Client: The target is an Smr domain-containing protein from Pentapetalae.

Target sequence: MTANMHSDLREEARDHARLRNAYFEQARQAYLIGNKALAKELSAKGQLHNMHMKAAHGKAQESIYRQRNPVTSGHEKMIDLHGLHVSEAIHVLKHELSVLRSTARAAEQRLQVYICVGTGHHTRGSRTLARLPIAVQRYLLEEEGLDFTEPQPGLLRVVIY

Starting binder: DESEFYRLFQIIKSIFEKTFEFLFNKGLLDDKTFEIFYNILMALNAIEDEYYEEEEEEEDDER

The two are predicted to dock like this:
């Protein structure tokens, strides 16, 4: 089932992180006994696994985002951020708004953009109540200078020129 | 905000990694300084791992 693909990628990333740590510890030991050439070789292996760990996490995040935000065409756009970590959601939102501003200016038309932030009903801790909706609203007002409306709970609407 | 903090963290970690590698390759680290840099690298990696664990928690519904 496609829902398991990002979980497999997250596990692959954790396996690489474990290997990274093991190689870095071996590099530390090699350095302490004076074998600096071996320490350099083992450190390079640790860095390689760190790179693979980051790539696997990136693929998982991209898979989740694309599953929730299929490519569409039209005069109204949807950005679905619900369930994303706040830092990732704001990063994606900043990028998408920059692209949409360029599109609106090139077309000399206003674009209506709907941003799904959810209501904060995830099952884990205090984060489920308000972190993402509040962070997105604050970002829109403070960093982008965009007023928004909330036509229904968990859904924000902005207009971009 | 939180998204800009993580991006800044990645930039700082990259600069640190390149600096550490440069000093190591030039033989400019004594053993004590090497251990300090190594411990910093491991702390930065652990911080990064925690960010990825937070993403995973936010992706899952608990049943």
């Amino acid at each position: 089932m496609t829902a398991n693909m990002h979980s497999d990628l997250r596990e692959e990333a954790r396996d690489h992180a474990r290997l990274r740590n093991a190689y870095f510890e071996q590099a530390r030991q090699a350095y302490l006994i004076g074998n600096k050439a071996l320490a350099k070789e083992l450190s390079a292996k640790g860095q390689l696994h760190n790179m693979h760990m980051k790539a696997a996490h990136g693929k998982a995040q991209e898979s989740i985002y694309r599953q929730r935000n299929p490519v569409t065409s039209g005069h109204e756009k949807m950005i679905d951020l619900h369930g994303l970590h706040v830092s990732e959601a704001i990063h994606v939102l900043k990028h998408e708004l920059s692209v949409l501003r360029s599109t609106a200016r090139a077309a000399e038309q206003r674009l209506q953009v709907y941003i799904c932030v959810g209501t904060g009903h995830h099952t884990r801790g205090s984060r489920t109540l308000a972190r993402l909706p509040i962070a997105v609203q604050r970002y829109l007002l403070e960093e982008e200078g965009l007023d928004f409306t909330e036509p229904q709970p968990g859904l924000l609407r902005v207009v971009i020129y | 905000d939180e998204s800009e903090f993580y991006r800044l963290f990645q930039i700082i970690k990259s600069i640190f990694e390149k600096t550490f590698e440069f000093l190591f390759n030039k033989g400019l680290l004594d053993d004590k300084t090497f251990e300090i840099f190594y411990n910093i690298l491991m702390a930065l990696n652990a911080i990064e791992d925690e960010y990825y664990e937070e993403e995973e928690e936010e992706e899952d519904d608990e049943r």

Consultant: All the structures and outcomes here come from computation, and none is measured in an experiment.

Client: What does glutamine in place of the binder's Glu54 do?

Consultant: It comes out level with the starting design in the prediction, so it is not kept. In the binder's second helix, Glu54 rests against target Arg127, while the uncharged glutamine lies against Thr128. Binder Glu48 also loses its salt bridge to target Lys54, at no evident net cost.

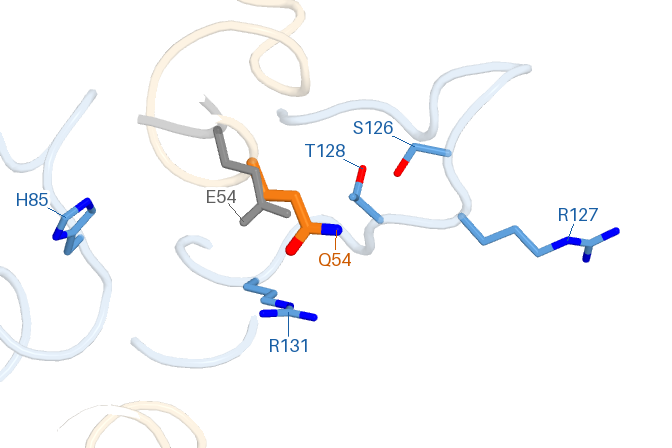
Glutamine in place of Glu54 near target Arg127 and Thr128, with the old side chain gray, the new one orange and target residues blue. Only one of the repeated predictions is pictured each time, with dashes for its possible hydrogen bonds; a bond that most other predictions lack is treated as absent in the text.

Client: Next come arginine in place of Glu2, tryptophan in place of Phe34, glutamine in place of Tyr52 and aspartate in place of Glu58.

Consultant: The prediction is about even, and the starting design stays. The binder shifts, with Asp58 gaining a salt bridge to target Arg131 and Gln52 hydrogen bonding to target His57. However, Arg2 brings positive charge near Arg131, and position 34 keeps target Tyr31 but loses Arg28. Gains and losses may cancel.

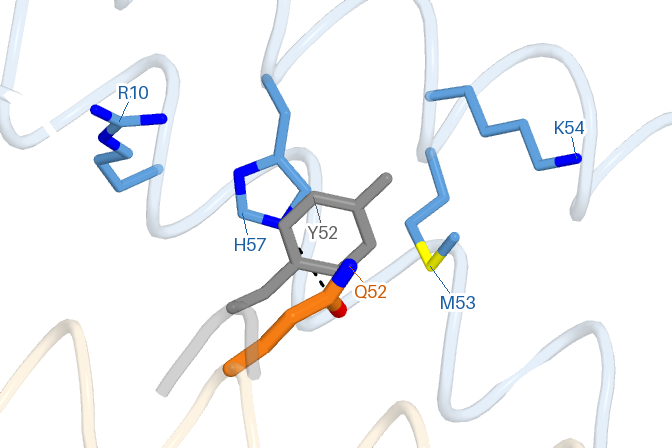
Glutamine in place of Tyr52, with target Met53, Lys54 and His57.

Client: How about valine in place of both Arg7 and Phe24, serine in place of Glu35 and aspartate in place of Glu59?

Consultant: That step comes out behind, with no reliable placement predicted for the binder. Originally, its Phe24, in the first helix, lies against target Tyr31, Lys36, Ala39 and Lys40, and its Glu59 pairs with target Arg10. Shorter side chains may not reach these partners, but no single substitution can be blamed.

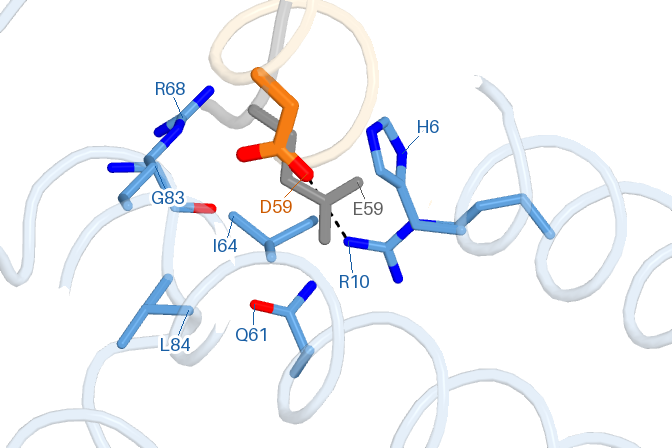
Aspartate in place of Glu59, with target Arg10 and Ile64.

Client: And leucine in place of Glu2, asparagine in place of Asp30, methionine in place of Glu48 and proline in place of Glu54?

Consultant: This also falls behind in the prediction, and how it would dock is uncertain. Methionine cannot reproduce Glu48's salt bridge to target Lys54, and proline tends to disrupt a helix. Either could contribute.

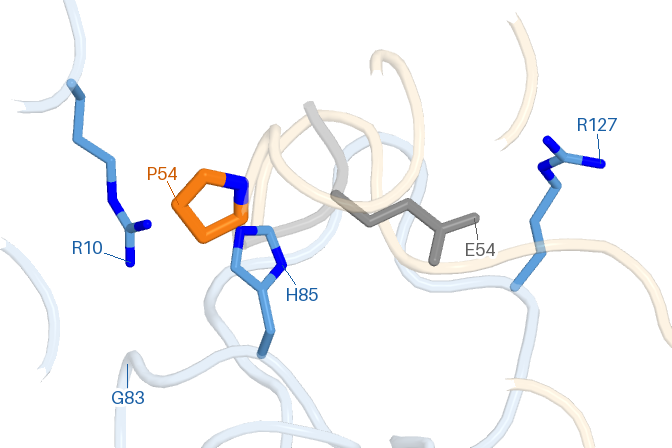
Proline in place of Glu54, with target His85 and Arg127.

Client: What about serine in place of Asn45, glutamate in place of Asp49, aspartate in place of Glu54 and glutamine in place of Glu58?

Consultant: The prediction puts it behind, without a dependable binding arrangement. In the starting binder, Asn45 touches target Arg20 and Asp49 forms a salt bridge with it. Resizing both might upset that fit, though there are no trustworthy new contacts to check.

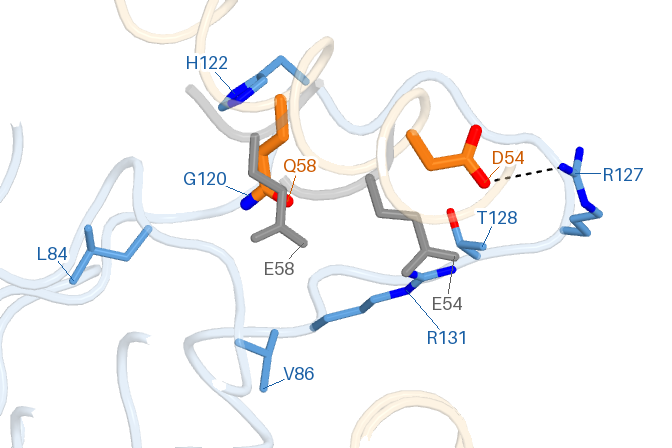
Glutamine in place of Glu58 and aspartate in place of Glu54, with target Arg127 and Arg131.

Client: What happens with alanine in place of Glu56?

Consultant: It comes out ahead in the prediction and becomes the running best. Glu56 forms a salt bridge with target Arg14, which alanine only grazes, but binder Glu53 takes over the pairing. Alanine suits helices, and removing one charge from this very acidic stretch may ease internal repulsion.

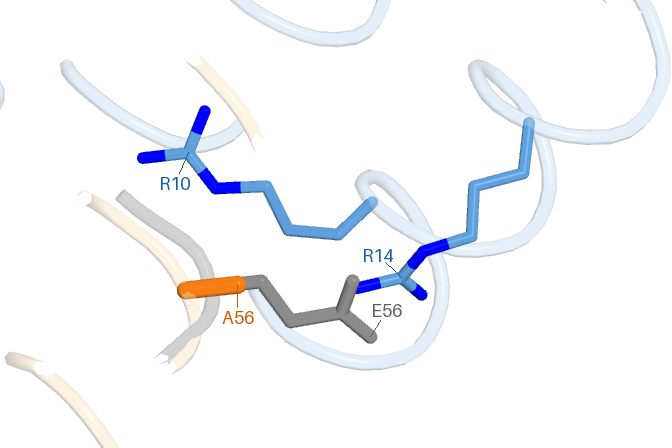
Alanine in place of Glu56, with target Arg10 and Arg14.

Client: On that design, what about serine in place of Glu59?

Consultant: Serine comes out behind in the prediction. Late in the second helix, Glu59 pairs with target Arg10 and lies against Ile64, whereas serine merely brushes target Gly83. The site seems to need glutamate's reach and charge.

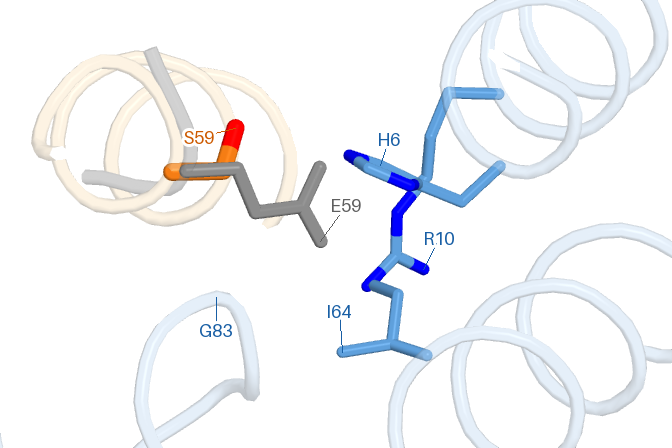
Serine in place of Glu59, with target Arg10, Ile64 and Gly83.

Client: And lysine in place of Phe34?

Consultant: That lands far behind in the prediction. Early in the second helix, the phenyl ring sits against target Arg28 and Tyr31, and lysine retains only Tyr31. The binder shifts, its Phe24 leaves target Tyr31 and Ala39, and its Leu29 loses a backbone hydrogen bond to Tyr31. A flexible, positive side chain is probably a poor replacement for a ring beside an arginine.

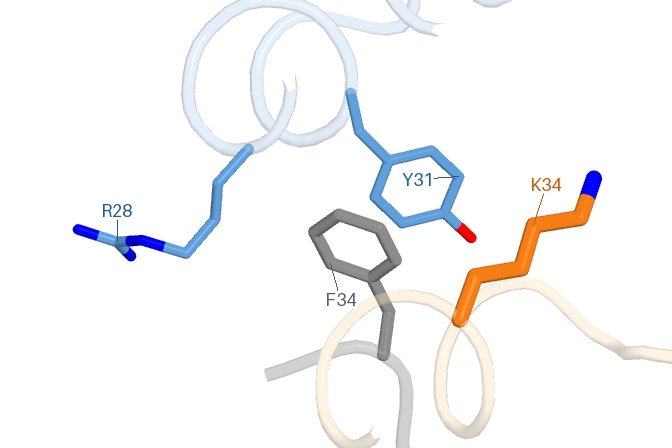
Lysine in place of Phe34, with target Arg28 and Tyr31.

Client: How does phenylalanine in place of Glu35 fare?

Consultant: It comes out behind by a wide margin in the prediction. In the running best, Glu35 forms a salt bridge with target Arg28. The ring touches Arg28 and Leu32 but cannot pair with the charge. The binder moves, losing the same Phe24 and Leu29 contacts, and its Lys13 approaches the positively charged target Arg20 and Lys54. Added bulk here seems to unsettle the surrounding fit.

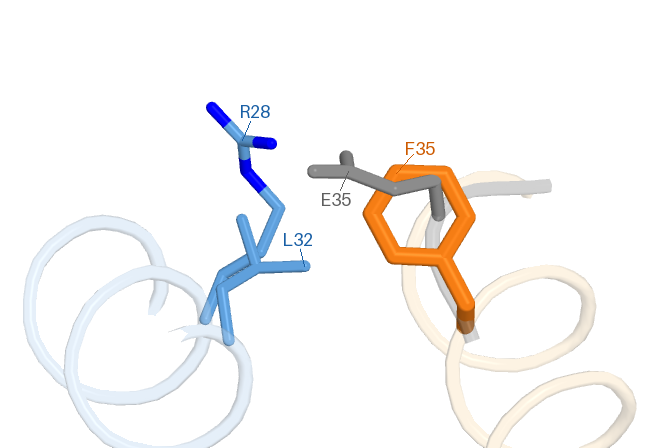
Phenylalanine in place of Glu35, with target Arg28 and Leu32.

Client: Next are isoleucine in place of Ser3 and asparagine in place of Glu59.

Consultant: The pair trails the running best in the prediction. The binder shifts, and its Ile3 touches target Val86 as well as Ile90. Asn59 hydrogen bonds to the backbone of target Leu84 but gives up Arg10 and Ile64. That loss is the likelier cause, given the result with serine at 59.

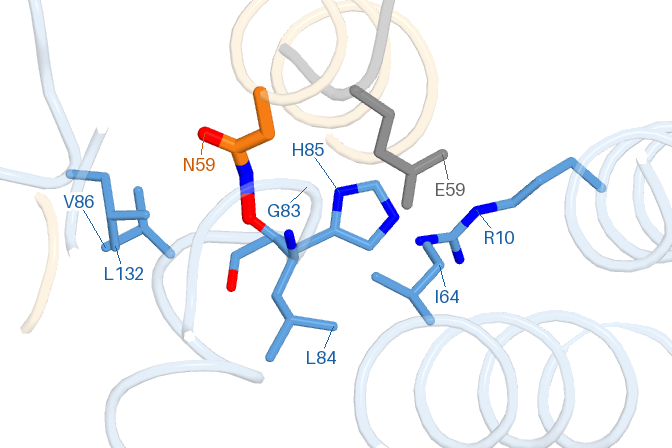
Asparagine in place of Glu59, with target Arg10, Ile64, Gly83 and Leu84.

Client: What about valine in place of Asp31 and tyrosine in place of Phe34?

Consultant: Together they come out ahead in the prediction, and both carry forward. Tyr34 preserves the ring's contacts with target Arg28 and Tyr31. Like the aspartate, Val31 only skims target Tyr31, though it also grazes Leu32, and its nonpolar surface may suit these neighbors better. Farther away, binder Tyr51 gains a hydrogen bond to target Ser87. Neither substitution can be credited alone.

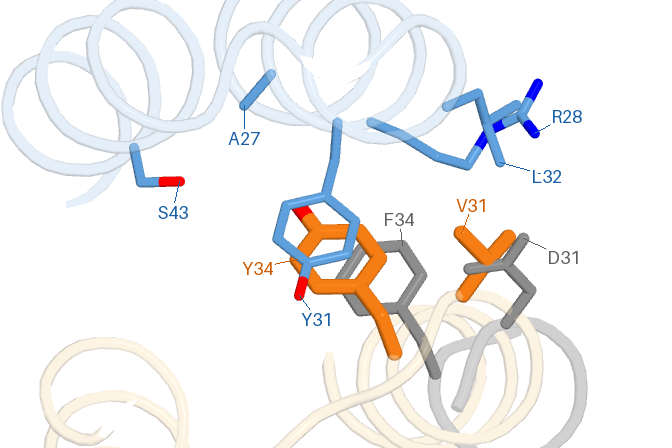
Tyrosine in place of Phe34 and valine in place of Asp31, with target Arg28, Tyr31 and Leu32.

Client: And glutamine in place of Glu2 with alanine in place of Glu58?

Consultant: The prediction hardly moves, so neither is kept. Alanine loses Glu58's hydrogen bond to the backbone of target His85, while binder Tyr51 gains one to that histidine. Position 2 goes from brushing target Val86 to resting on Arg131. Neither glutamate looks essential.

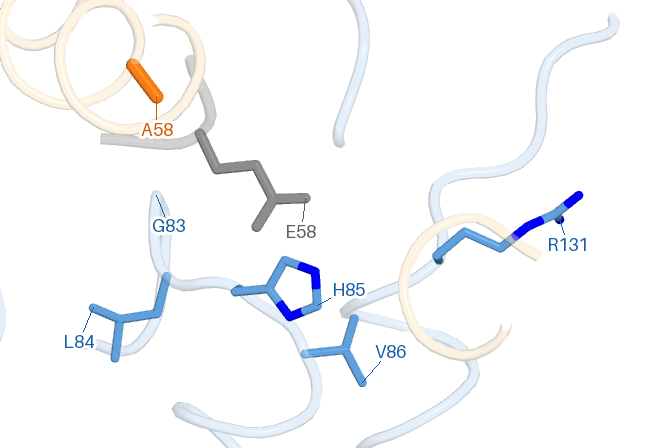
Alanine in place of Glu58, with target Gly83 and His85.

Client: How about glutamate in place of Asn45 and glutamine in place of Asp61?

Consultant: They come out level in the prediction and are dropped. Glu45 adds a salt bridge to its position's contact with target Arg20, and position 61 still touches target His122. Binder Asp49 already pairs with Arg20, so another acid may add little. Binder Lys13 also nears target Lys54, a possible repulsion.

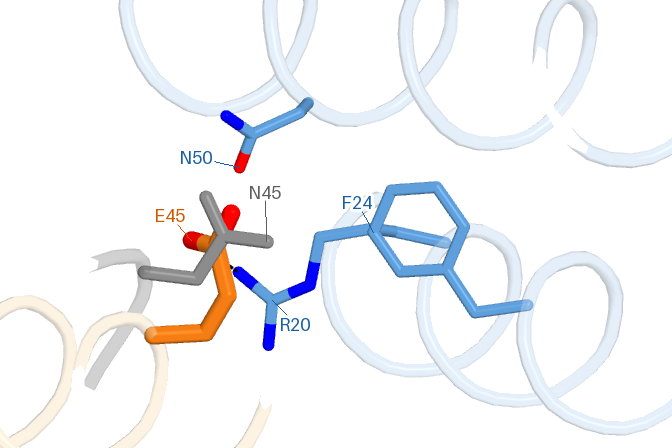
Glutamate in place of Asn45, with target Arg20 and Phe24.

Client: What does tyrosine in place of Leu29 do?

Consultant: It ends up behind in the prediction. This residue in the loop between the binder's helices hydrogen bonds to target Tyr31 through its backbone with either side chain, and binder Val31 even settles against that tyrosine. The contacts do not explain the setback.

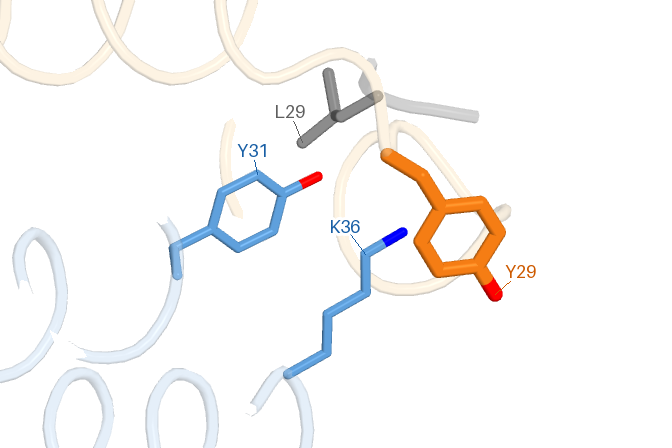
Tyrosine in place of Leu29, with target Tyr31 and Lys36.

Client: Then alanine in place of Asp49, glutamine in place of both Glu58 and Glu59, and lysine in place of Glu62?

Consultant: The prediction places this step behind. Ala49 loses target Arg20, and binder Glu48 switches to it from target Lys54. Gln58 loses target His85, and Lys62 loses target His82. Gln59 keeps Ile64 and hydrogen bonds to Arg10, but neither it nor binder Glu55 now forms a salt bridge with that target arginine. Removing so much negative charge probably suits this basic surface poorly.

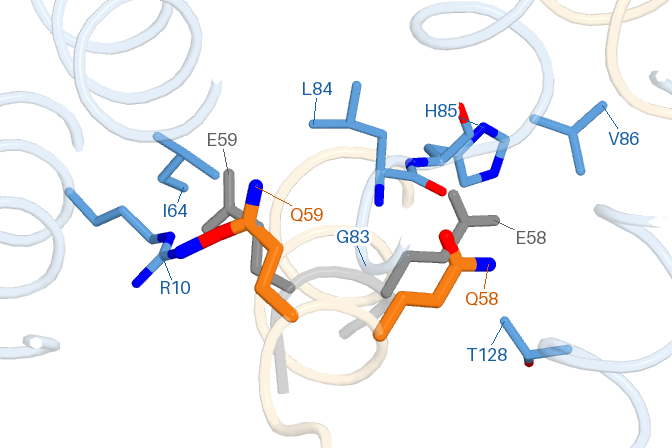
Glutamine in place of both Glu59 and Glu58, with target Arg10, Ile64, Gly83 and His85.

Client: What about serine in place of Asp61 and leucine in place of Arg63?

Consultant: It is roughly a tie in the prediction, and the running best stands. Serine gives up Asp61's contact with target His122, and the binder's last residue has no lasting partner either way. These positions appear to contribute little.

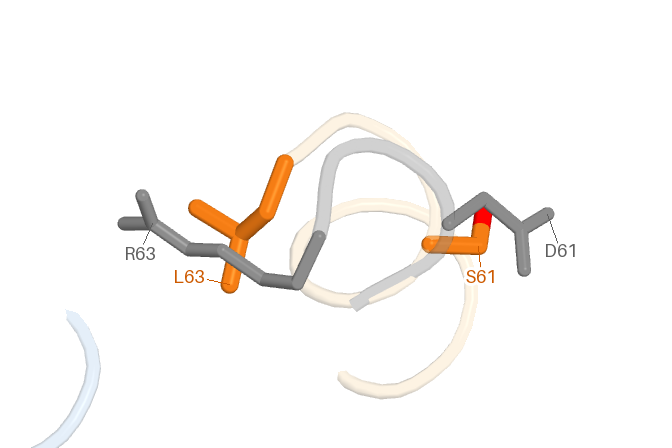
Serine in place of Asp61 and leucine in place of Arg63, with the old binder laid onto the new pose and no target residue close enough to draw.

Client: And glutamine in place of Asn25, aspartate in place of Gly27, histidine in place of Tyr38 and glutamine in place of Arg63?

Consultant: This set comes out ahead in the prediction and becomes the running best. In the loop, Asp27 forms a salt bridge with target Lys40 where glycine had no stable contact, and position 25 still hydrogen bonds to that lysine, now through the backbone. His38 stays against target Phe24 and Arg28 but loses the tyrosine's hydrogen bond to Glu25. Gln63 just grazes target Arg68. Binder Glu21 gains a hydrogen bond to target Gln47, while binder Tyr51 loses its bond to Ser87. The new charge pair may help, but its effect is not isolated.

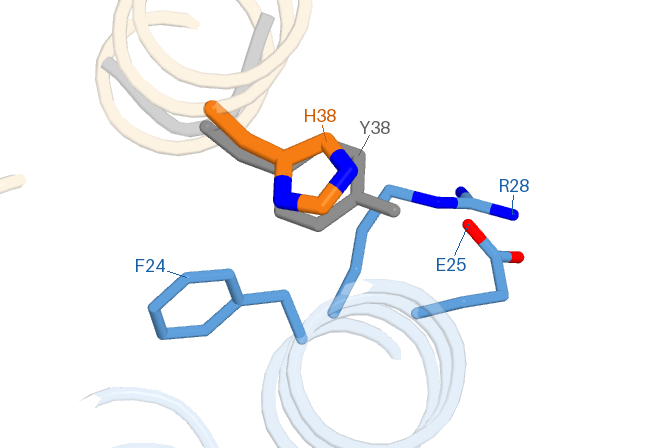
Histidine in place of Tyr38, with target Phe24, Glu25 and Arg28.

Client: What about isoleucine in place of Glu55?

Consultant: It comes out even in the prediction, so glutamate stays. Glu55 pairs with target Arg10, hydrogen bonds to Gln61 and touches His85, whereas isoleucine lies against target His85 and Glu88. That packing may compensate, particularly with binder Glu59 still available to Arg10.

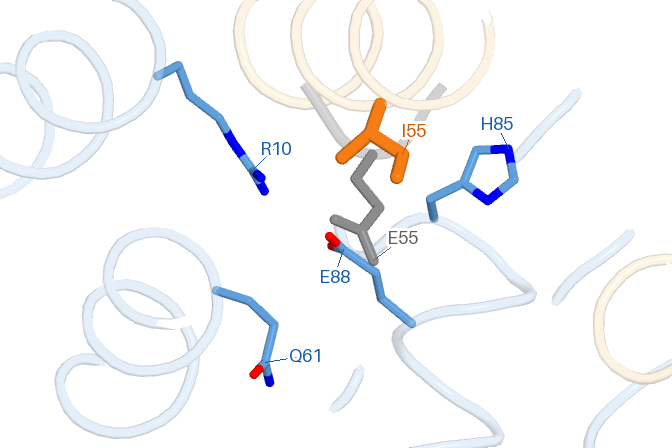
Isoleucine in place of Glu55, with target Arg10, Gln61, His85 and Glu88.

Client: Which design is best overall?

Consultant: The running best, which is far ahead of the start in the prediction and has a confidently modelled interface. It carries Gln25, Asp27, Val31, Tyr34, His38, Ala56 and Gln63.

Final binder: DESEFYRLFQIIKSIFEKTFEFLFQKDLLDVKTYEIFHNILMALNAIEDEYYEEEAEEEDDEQ

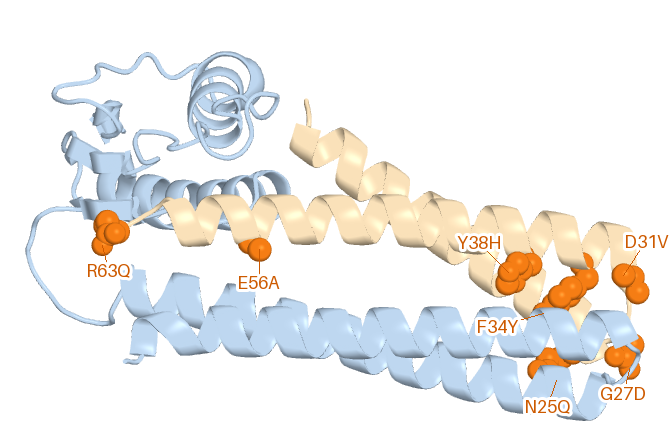
The final complex, with the target pale blue, the binder pale orange and side chains that differ from the start as orange spheres.

Client: So what does this target want from a binder?

Consultant: The predictions favor a snug fit around target Phe24, Arg28 and Tyr31. That means an aromatic ring at binder position 34, glutamate at 35 and leucine retained at 29. In the final model, binder Phe24 also covers target Tyr31, while binder His38, Leu41 and Met42 lie against the target's Phe24.

They also favor acids placed to meet the target's basic residues. The clearest cases are binder Glu35 with target Arg28 and Glu59 with Arg10. Binder Asp27 with target Lys40, Asp49 with Arg20 and Glu53 with Arg14 fit the pattern, though none is tested alone. Not every acid is needed: alanine is preferred at 56, and 54 and 55 each tolerate an uncharged replacement.

The predictions argue against lysine at 34, phenylalanine at 35, tyrosine at 29, a shorter or neutral side chain at 59, and stripping several acids from the second helix and tail at once.